Substitutions in a nanobody against a Pseudomonas DUF1652 protein

The target is a DUF1652 domain-containing protein from Pseudomonas.

Target sequence: MFLSALELRNIIESSFLPRRCQCTLSPDLSMTVKVYADGETDHLDLLKTGIDARRLNGCREINELIAGLRTDLQHHYIEPGHTQPMRKAL

Starting nanobody, numbered sequentially along the chain: QVQLVESGGGLVQAGGSLRLSCAASGRTFSILFTGWFRQAPGKEREFVAAIHAYVGDTYYADSVKGRFTISRDNAKNTVYLQMNSLKPEDTAVYYCAALVTVSPRIRGPEAYDYWGQGTQVTVSS

None of these nanobodies was made or assayed, so every structure and binding effect here is a computed prediction.

Round 1 tried Phe33Trp in the binder's CDR1. If I had to sum up the prediction in a word, it'd be worse, and by a long way. Phe33 had rested against Leu17 in a target loop, whereas the tryptophan variant could not be placed reliably on the target. My inference is that the larger ring did not fit the space available. The starting design remained the incumbent, meaning the best design so far.

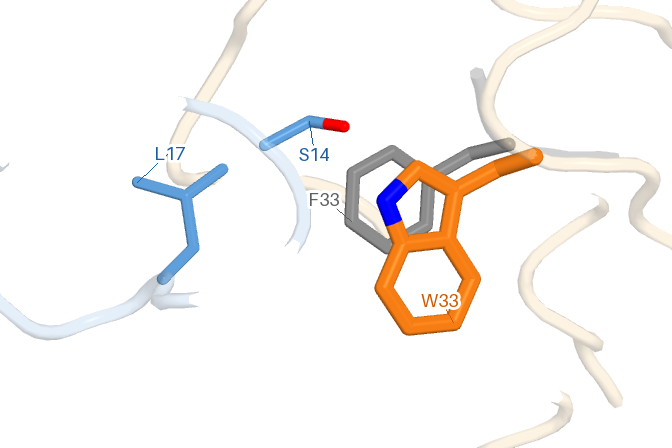
Phe33Trp near target Ser14 and Leu17, with the old side chain in gray, the new one in orange and target residues in blue. Here and below, any dashes link polar atoms that lie close in one sampled model; the description keeps to bonds found in a majority of the models.

Round 2 tried Glu110Asp in CDR3. Versus the incumbent, this variant was predicted to be about an equally good binder. Neither side chain made a lasting contact with the target, and shortening an acid outside the interface while keeping its charge apparently mattered little. Glu110 stayed.

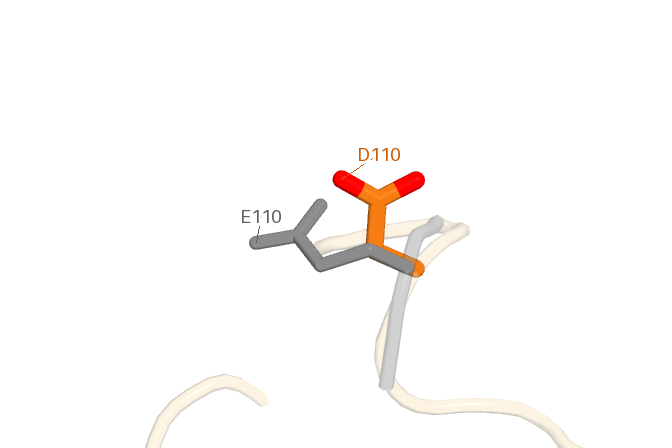
Glu110Asp, with no target residue near enough to be drawn.

Round 3 was Tyr59Leu in CDR2. The way I see it, this was a non-event for predicted binding. Tyr59 had only grazed target Leu17, and leucine made no consistent contact. The binder's Phe33 also lost its contact with Leu17 at no evident cost, which suggests that this edge of the interface had some slack. Tyr59 stayed.

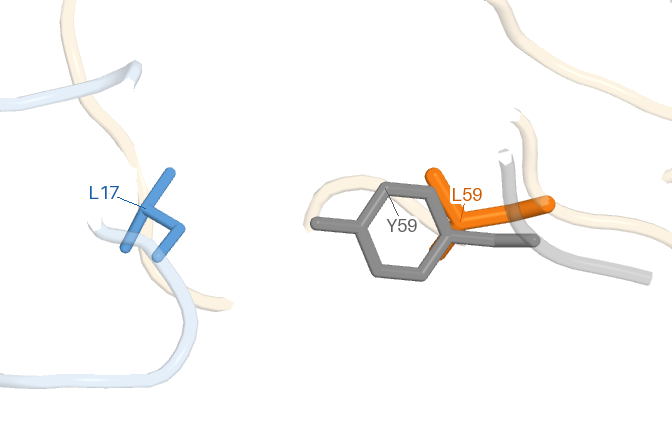
Tyr59Leu beside target Leu17.

Round 4 combined Leu32Met in CDR1 with Tyr54Asn in CDR2. For the binder carrying both, the computed association was strongly disfavored relative to the incumbent. Leu32 had lain against Asn10, Ile11 and Ser14 on a target helix, and Tyr54 against Ile11. The variant had no dependable binding arrangement. A more flexible chain and a small amide may have covered the greasy Ile11 poorly, though I can't divide the blame. Neither was kept.

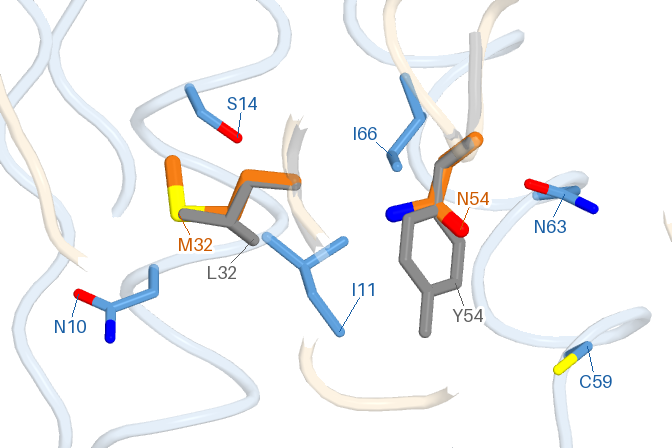
Tyr54Asn and Leu32Met overlaid on the earlier design's pose, near target Asn10, Ile11, Ser14 and Asn63.

Round 5 tried His52Tyr in CDR2. In a word, the prediction was neutral. His52 had sat against target Ser14 and Ser15 and hydrogen bonded to Ser14. Tyrosine preserved all that and added hydrogen bonds to the backbone of Ile11 and Ser15, while the binder's Val55 lost contact with target Arg70. Polar groups must give up water to pair with each other, which may be why the extra bonds brought no net gain. His52 stayed.

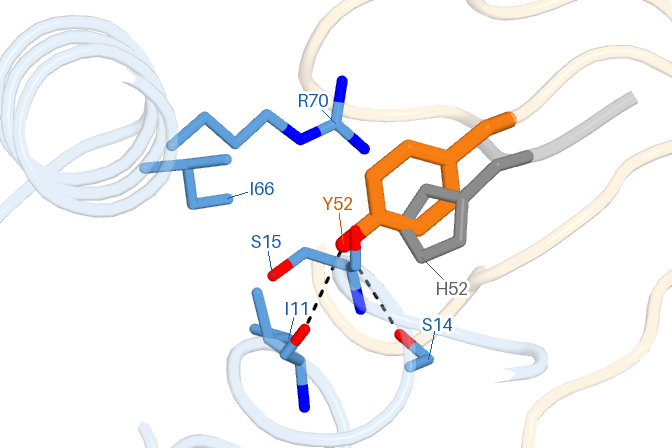
His52Tyr among target Ile11, Ser14, Ser15, Ile66 and Arg70.

Round 6 made a substitution in each CDR: Ser30Tyr, Tyr54Glu and Pro104Met. Versus the incumbent, this variant was predicted to be a far weaker binder. Ser30 and Pro104 had only brushed target Glu7 and Leu17, respectively, and Tyr54 had leaned on Ile11. No trustworthy complex emerged. A carboxylate beside a hydrophobic residue is a plausible culprit, but the added bulk at 30 or the loss of proline's rigidity could also have contributed. All were discarded.

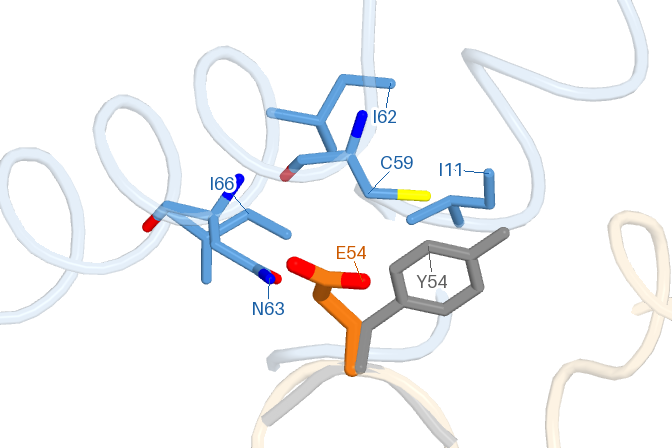
Tyr54Glu overlaid on the earlier design's pose, near target Ile11, Cys59, Ile62, Asn63 and Ile66.

Round 7 tried Tyr54Gln alone. The way I see it, this was a loss for predicted binding. Glutamine kept the contact with target Ile11, reached Ile62 and Asn63, and hydrogen bonded to Asn63 and the backbone of Cys59. Those added contacts don't explain the result. I suspect that a broad, rigid ring covers this isoleucine-rich surface better than a flexible polar chain does. Tyr54 stayed.

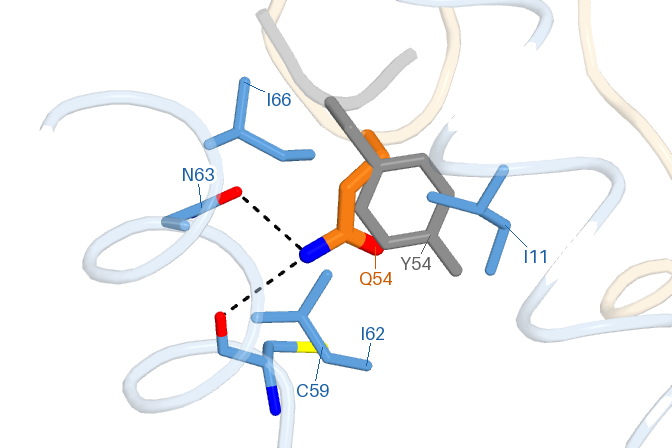
Tyr54Gln among target Ile11, Cys59, Ile62, Asn63 and Ile66.

Round 8 paired His52Asn with Tyr54Phe. For this binder, the modelled association was heavily disfavored relative to the incumbent. His52 had engaged target Ser14 and Ser15, and Tyr54 had engaged Ile11, but the variant's placement was too uncertain to read new contacts from. Phenylalanine kept a ring at 54, so either the missing ring at 52, the missing hydroxyl at 54 or both could have mattered. The incumbent stood.

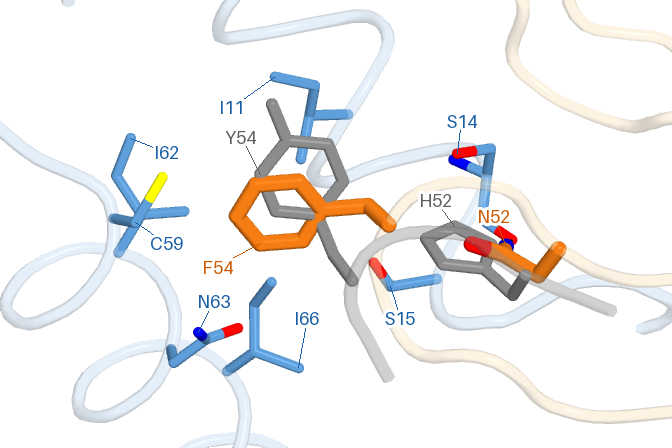
Tyr54Phe and His52Asn near target Ile11, Ser14, Ser15 and Asn63.

Round 9 combined Arg27Thr and Leu32Arg in CDR1 with Asp57Glu in CDR2. My short summary of the prediction would be much worse. The binder's Arg27 and Asp57 had formed salt bridges with target Glu7 and Arg70, respectively, and Leu32 had covered Asn10, Ile11 and Ser14. The variant found no convincing position. It removed the charge for the first bridge, lengthened the acid for the second and put a charge by Ile11, any of which might have hurt. None was kept.

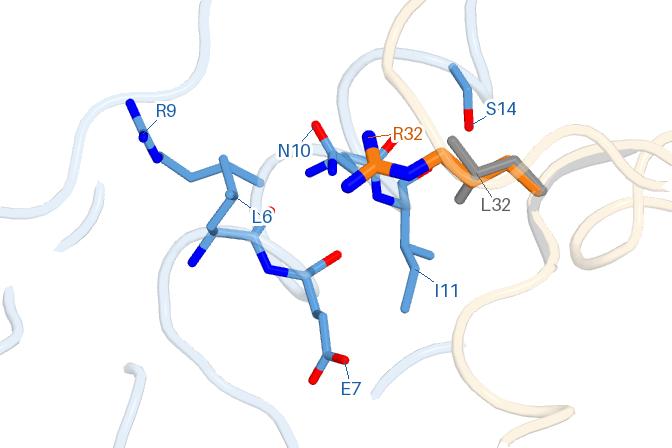
Leu32Arg overlaid on the earlier design's pose, near target Glu7, Arg9, Asn10, Ile11 and Ser14.

Round 10 tried His52Phe. Versus the incumbent, this variant was predicted to be the stronger binder. Phenylalanine still lay against target Ser14 and Ser15 but gave up the hydrogen bond to Ser14. Elsewhere, the binder's Phe29 gained contact with target Phe2, Val55 with Asn63 and Val102 with Glu13, while Leu32 lost Ser14 and Val55 lost Arg70. Taken with the neutral tyrosine result, this suggests that a nonpolar ring against the helix was worth more than hydrogen bonds here. The Phe52 design became the incumbent.

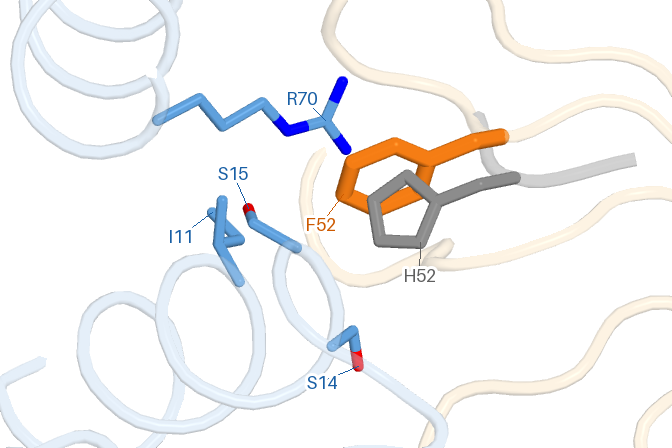
His52Phe near target Ile11, Ser14, Ser15 and Arg70.

Round 11 applied Arg27Tyr, Phe52Val and Tyr54Arg. The way I see it, these were a large loss for predicted binding. In the incumbent, Arg27 paired with target Glu7, Phe52 covered Ser14 and Ser15, and Tyr54 touched Ile11, Cys59 and Ile62. No reliable complex was obtained. Losing the salt bridge, shrinking 52 and bringing a charge to a hydrophobic patch were all possible causes. The incumbent was unchanged.

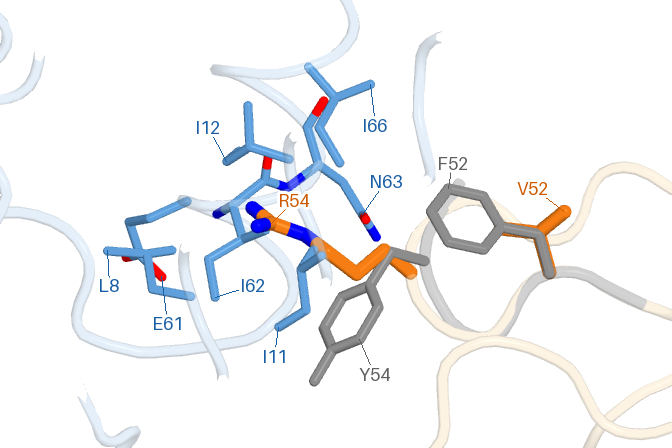
Tyr54Arg and Phe52Val overlaid on the earlier design's pose, near target Ile11, Glu61, Ile62 and Ile66.

Round 12 tried Ser30Arg, Phe52Trp and Val55Arg. For the binder carrying them, the computed association was strongly disfavored relative to the incumbent. Ser30 had touched target Glu7, and Phe52 the two serines. Val55 had nestled against Asn63 and Ile66, with its backbone hydrogen bonded to Asn63. The variant could not be positioned with confidence. Every substitution added bulk at a contact, so crowding is my guess, perhaps along with repulsion between Arg55 and target Arg70. All were dropped.

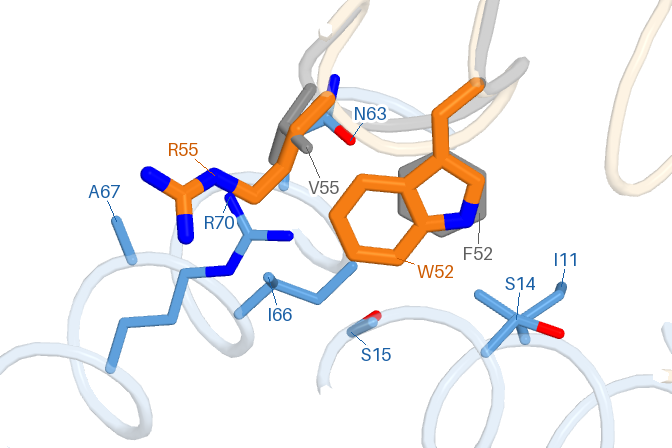
Phe52Trp and Val55Arg overlaid on the earlier design's pose, near target Ser14, Ser15, Asn63, Ile66 and Arg70.

Round 13 combined Phe29Ser in CDR1 with Arg105Ala and Gly108Arg in CDR3. If I had to give the prediction one word, it'd be better. Phe29 had lain against target Phe2, Leu3 and Glu7, and serine traded that for a hydrogen bond to Glu7, a natural acceptor for a hydroxyl. Positions 105 and 108 had no persistent target contact before or after. The binder's Tyr54 gained Asn63 and Ile66, while Val102 lost Glu13 and Ser14. Ser29 was the visible change at the interface, but the other two could have acted through loop shape, so the credit belongs to the set. All three went into the new incumbent.

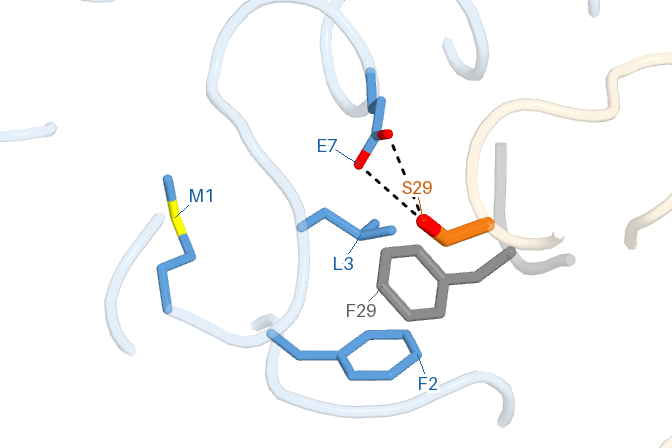
Phe29Ser near target Met1, Phe2, Leu3 and Glu7.

Round 14 changed CDR2 with Phe52Met, Val55Trp and Asp57Gln. Versus the incumbent, this variant was expected to bind far more weakly. Phe52 had been touching target Ile11 as well as Ser14 and Ser15, Val55 had fitted against Asn63 and Ile66, and Asp57 had paired with Arg70. The model gave no credible complex. Losing a ring, enlarging a compact residue and neutralizing an acid may each have played a part. None was carried forward.

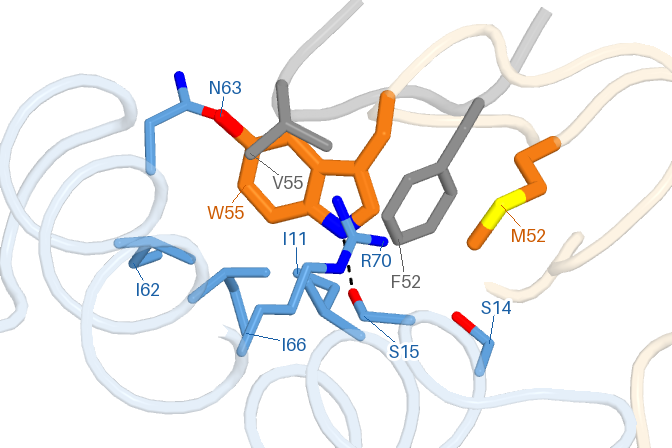
Val55Trp and Phe52Met near target Ile11, Ser14, Ser15, Asn63, Ile66 and Arg70.

Round 15 tried Phe52Tyr with Ser103Asn and Pro104Ala in CDR3. The way I see it, this was a large loss for predicted binding. Tyr52 stayed against target Ser14 and Ser15 and hydrogen bonded to the backbone of Ile11 and Ser15, where phenylalanine had simply touched those residues. Positions 103 and 104 skimmed Leu17 both before and after, and the binder's Ser29 lost its bond to Glu7. These modest shifts don't explain so large a drop, although burying a hydroxyl or loosening CDR3 might have contributed. The incumbent stood.

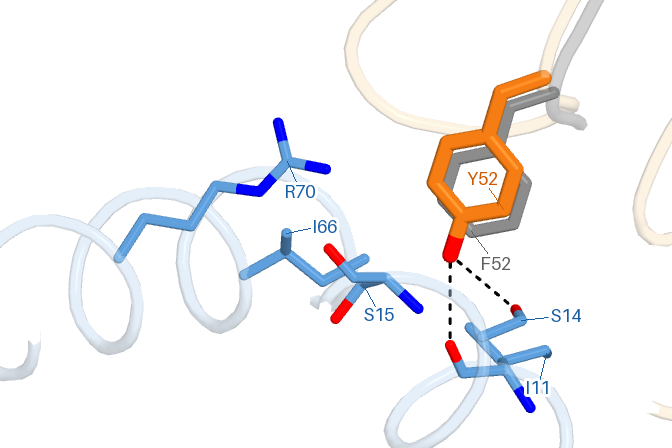
Phe52Tyr among target Ile11, Ser14, Ser15, Ile66 and Arg70.

Round 16 combined Phe52Asn with Val102Ser and Ala105Phe. For this binder, the predicted association was heavily disfavored relative to the incumbent. Phe52 had covered target Ile11, Ser14 and Ser15, Val102 had met Asn10, and Ala105 had no regular contact. The variant's position remained unresolved. Replacing hydrophobic contact residues with small polar ones probably cost packing, though an effect of Phe105 can't be excluded. Nothing was kept.

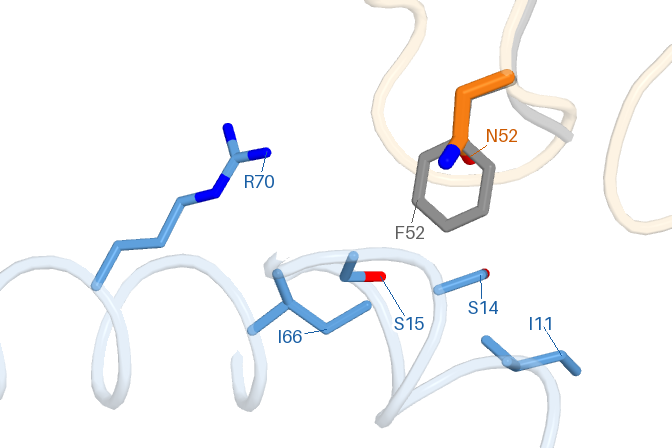
Phe52Asn near target Ile11, Ser14, Ser15, Ile66 and Arg70.

Round 17 paired Phe52Tyr with Pro104Val. Summed up briefly, the prediction was much worse. Phe52 had sat on target Ile11, Ser14 and Ser15, and Pro104 at the fringe of Leu17, but the variant yielded no dependable complex. As in round 15, the hydroxyl at 52 arrived together with the loss of a proline that may brace CDR3, so I can't separate the two. Both were left behind.

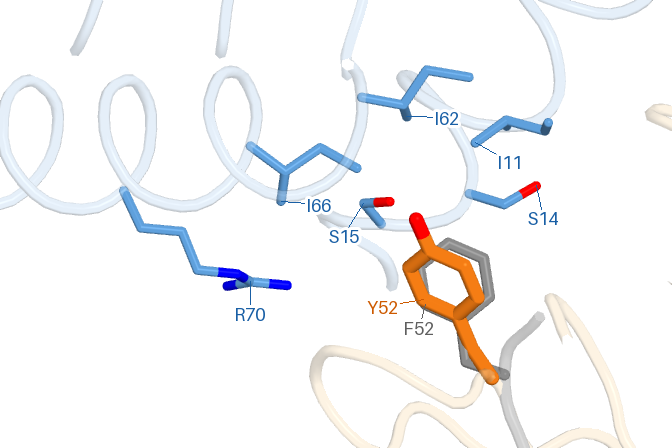
Phe52Tyr near target Ile11, Ser14, Ser15, Ile62, Ile66 and Arg70.

Round 18 paired Phe52Tyr with Asp57Gln. Versus the incumbent, this variant was predicted to be a much weaker binder. Phe52 had the same helix contacts as before and Asp57 its salt bridge to target Arg70, which neutral glutamine cannot form. No reliable placement was found. Pro104 was intact this time, which adds to my suspicion of the hydroxyl, but the lost charge could also account for the result. The incumbent stayed.

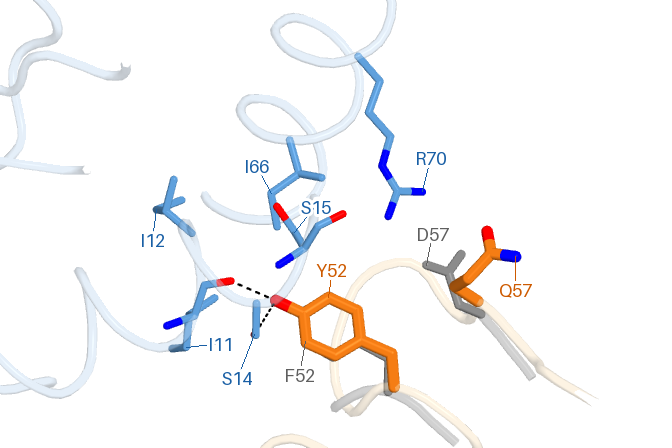
Phe52Tyr and Asp57Gln near target Ile11, Ser14, Ser15, Ile66 and Arg70.

Round 19 tried Thr101Arg and Ser103Asp in CDR3. The way I see it, the pair was a gain for predicted binding. Position 101 made no lasting target contact with either side chain, and 103 only grazed Leu17 in both forms. The changes showed up in their neighbors, as the binder's Val102 regained target Glu13 and Pro104 settled against Leu17. I infer that the pair adjusted how the loop sat, though neither was tried alone. Both were kept.

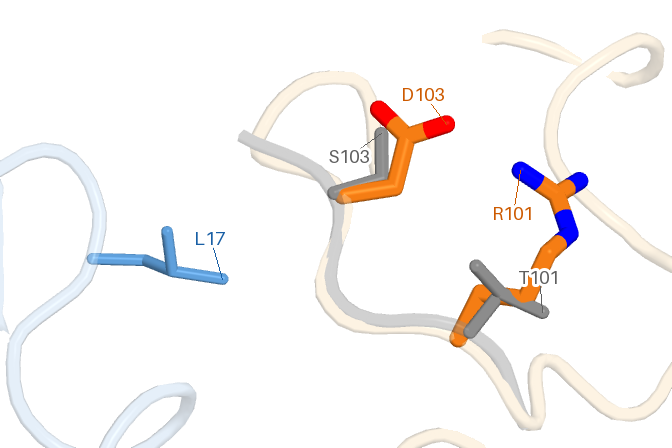
Ser103Asp and Thr101Arg near target Leu17.

That design was the best overall, carrying Phe29Ser, His52Phe, Thr101Arg, Ser103Asp, Arg105Ala and Gly108Arg. It was predicted to bind far better than the starting nanobody, and its interface was modelled with confidence.

Final sequence: QVQLVESGGGLVQAGGSLRLSCAASGRTSSILFTGWFRQAPGKEREFVAAIFAYVGDTYYADSVKGRFTISRDNAKNTVYLQMNSLKPEDTAVYYCAALVRVDPAIRRPEAYDYWGQGTQVTVSS

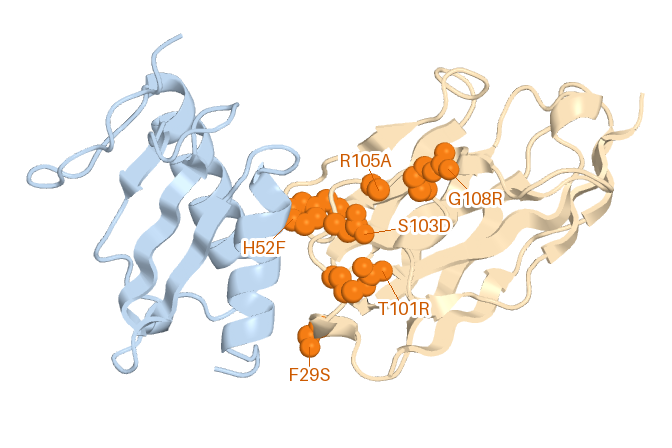
The final complex, with the target in pale blue, the binder in pale orange and the side chains that differ from the start as orange spheres.

For this target, the predictions favor a binder with a largely hydrophobic center and charged partners on either side. At binder position 52 they favor phenylalanine against target Ser14 and Ser15, the only gain traced to a single substitution. They favor tyrosine at 54 across Ile11, Cys59, Ile62, Asn63 and Ile66. The best design also kept compact aliphatic residues, with Leu32 on Asn10 and Ile11 and Val55 on Asn63 and Ile66. On the flanks, Arg27 and Ser29 engaged target Glu7, and Asp57 paired with Arg70. In CDR3, Val102 met Asn10, Glu13 and Leu17, and Pro104 met Leu17 and Pro18. The evidence for these supporting positions is softer, because they were only changed in combinations.

The predictions argue against enlarging Phe33 to tryptophan and against trading the ring at 54 for a polar chain. Combinations that replaced Phe52, disturbed a salt bridge or put bulk at 55 all fared poorly too. Extra hydrogen bonds at 52 and 54 brought no predicted gain, so I would favor close nonpolar packing there, while leaving room to vary the CDR3 residues that flank its contacts.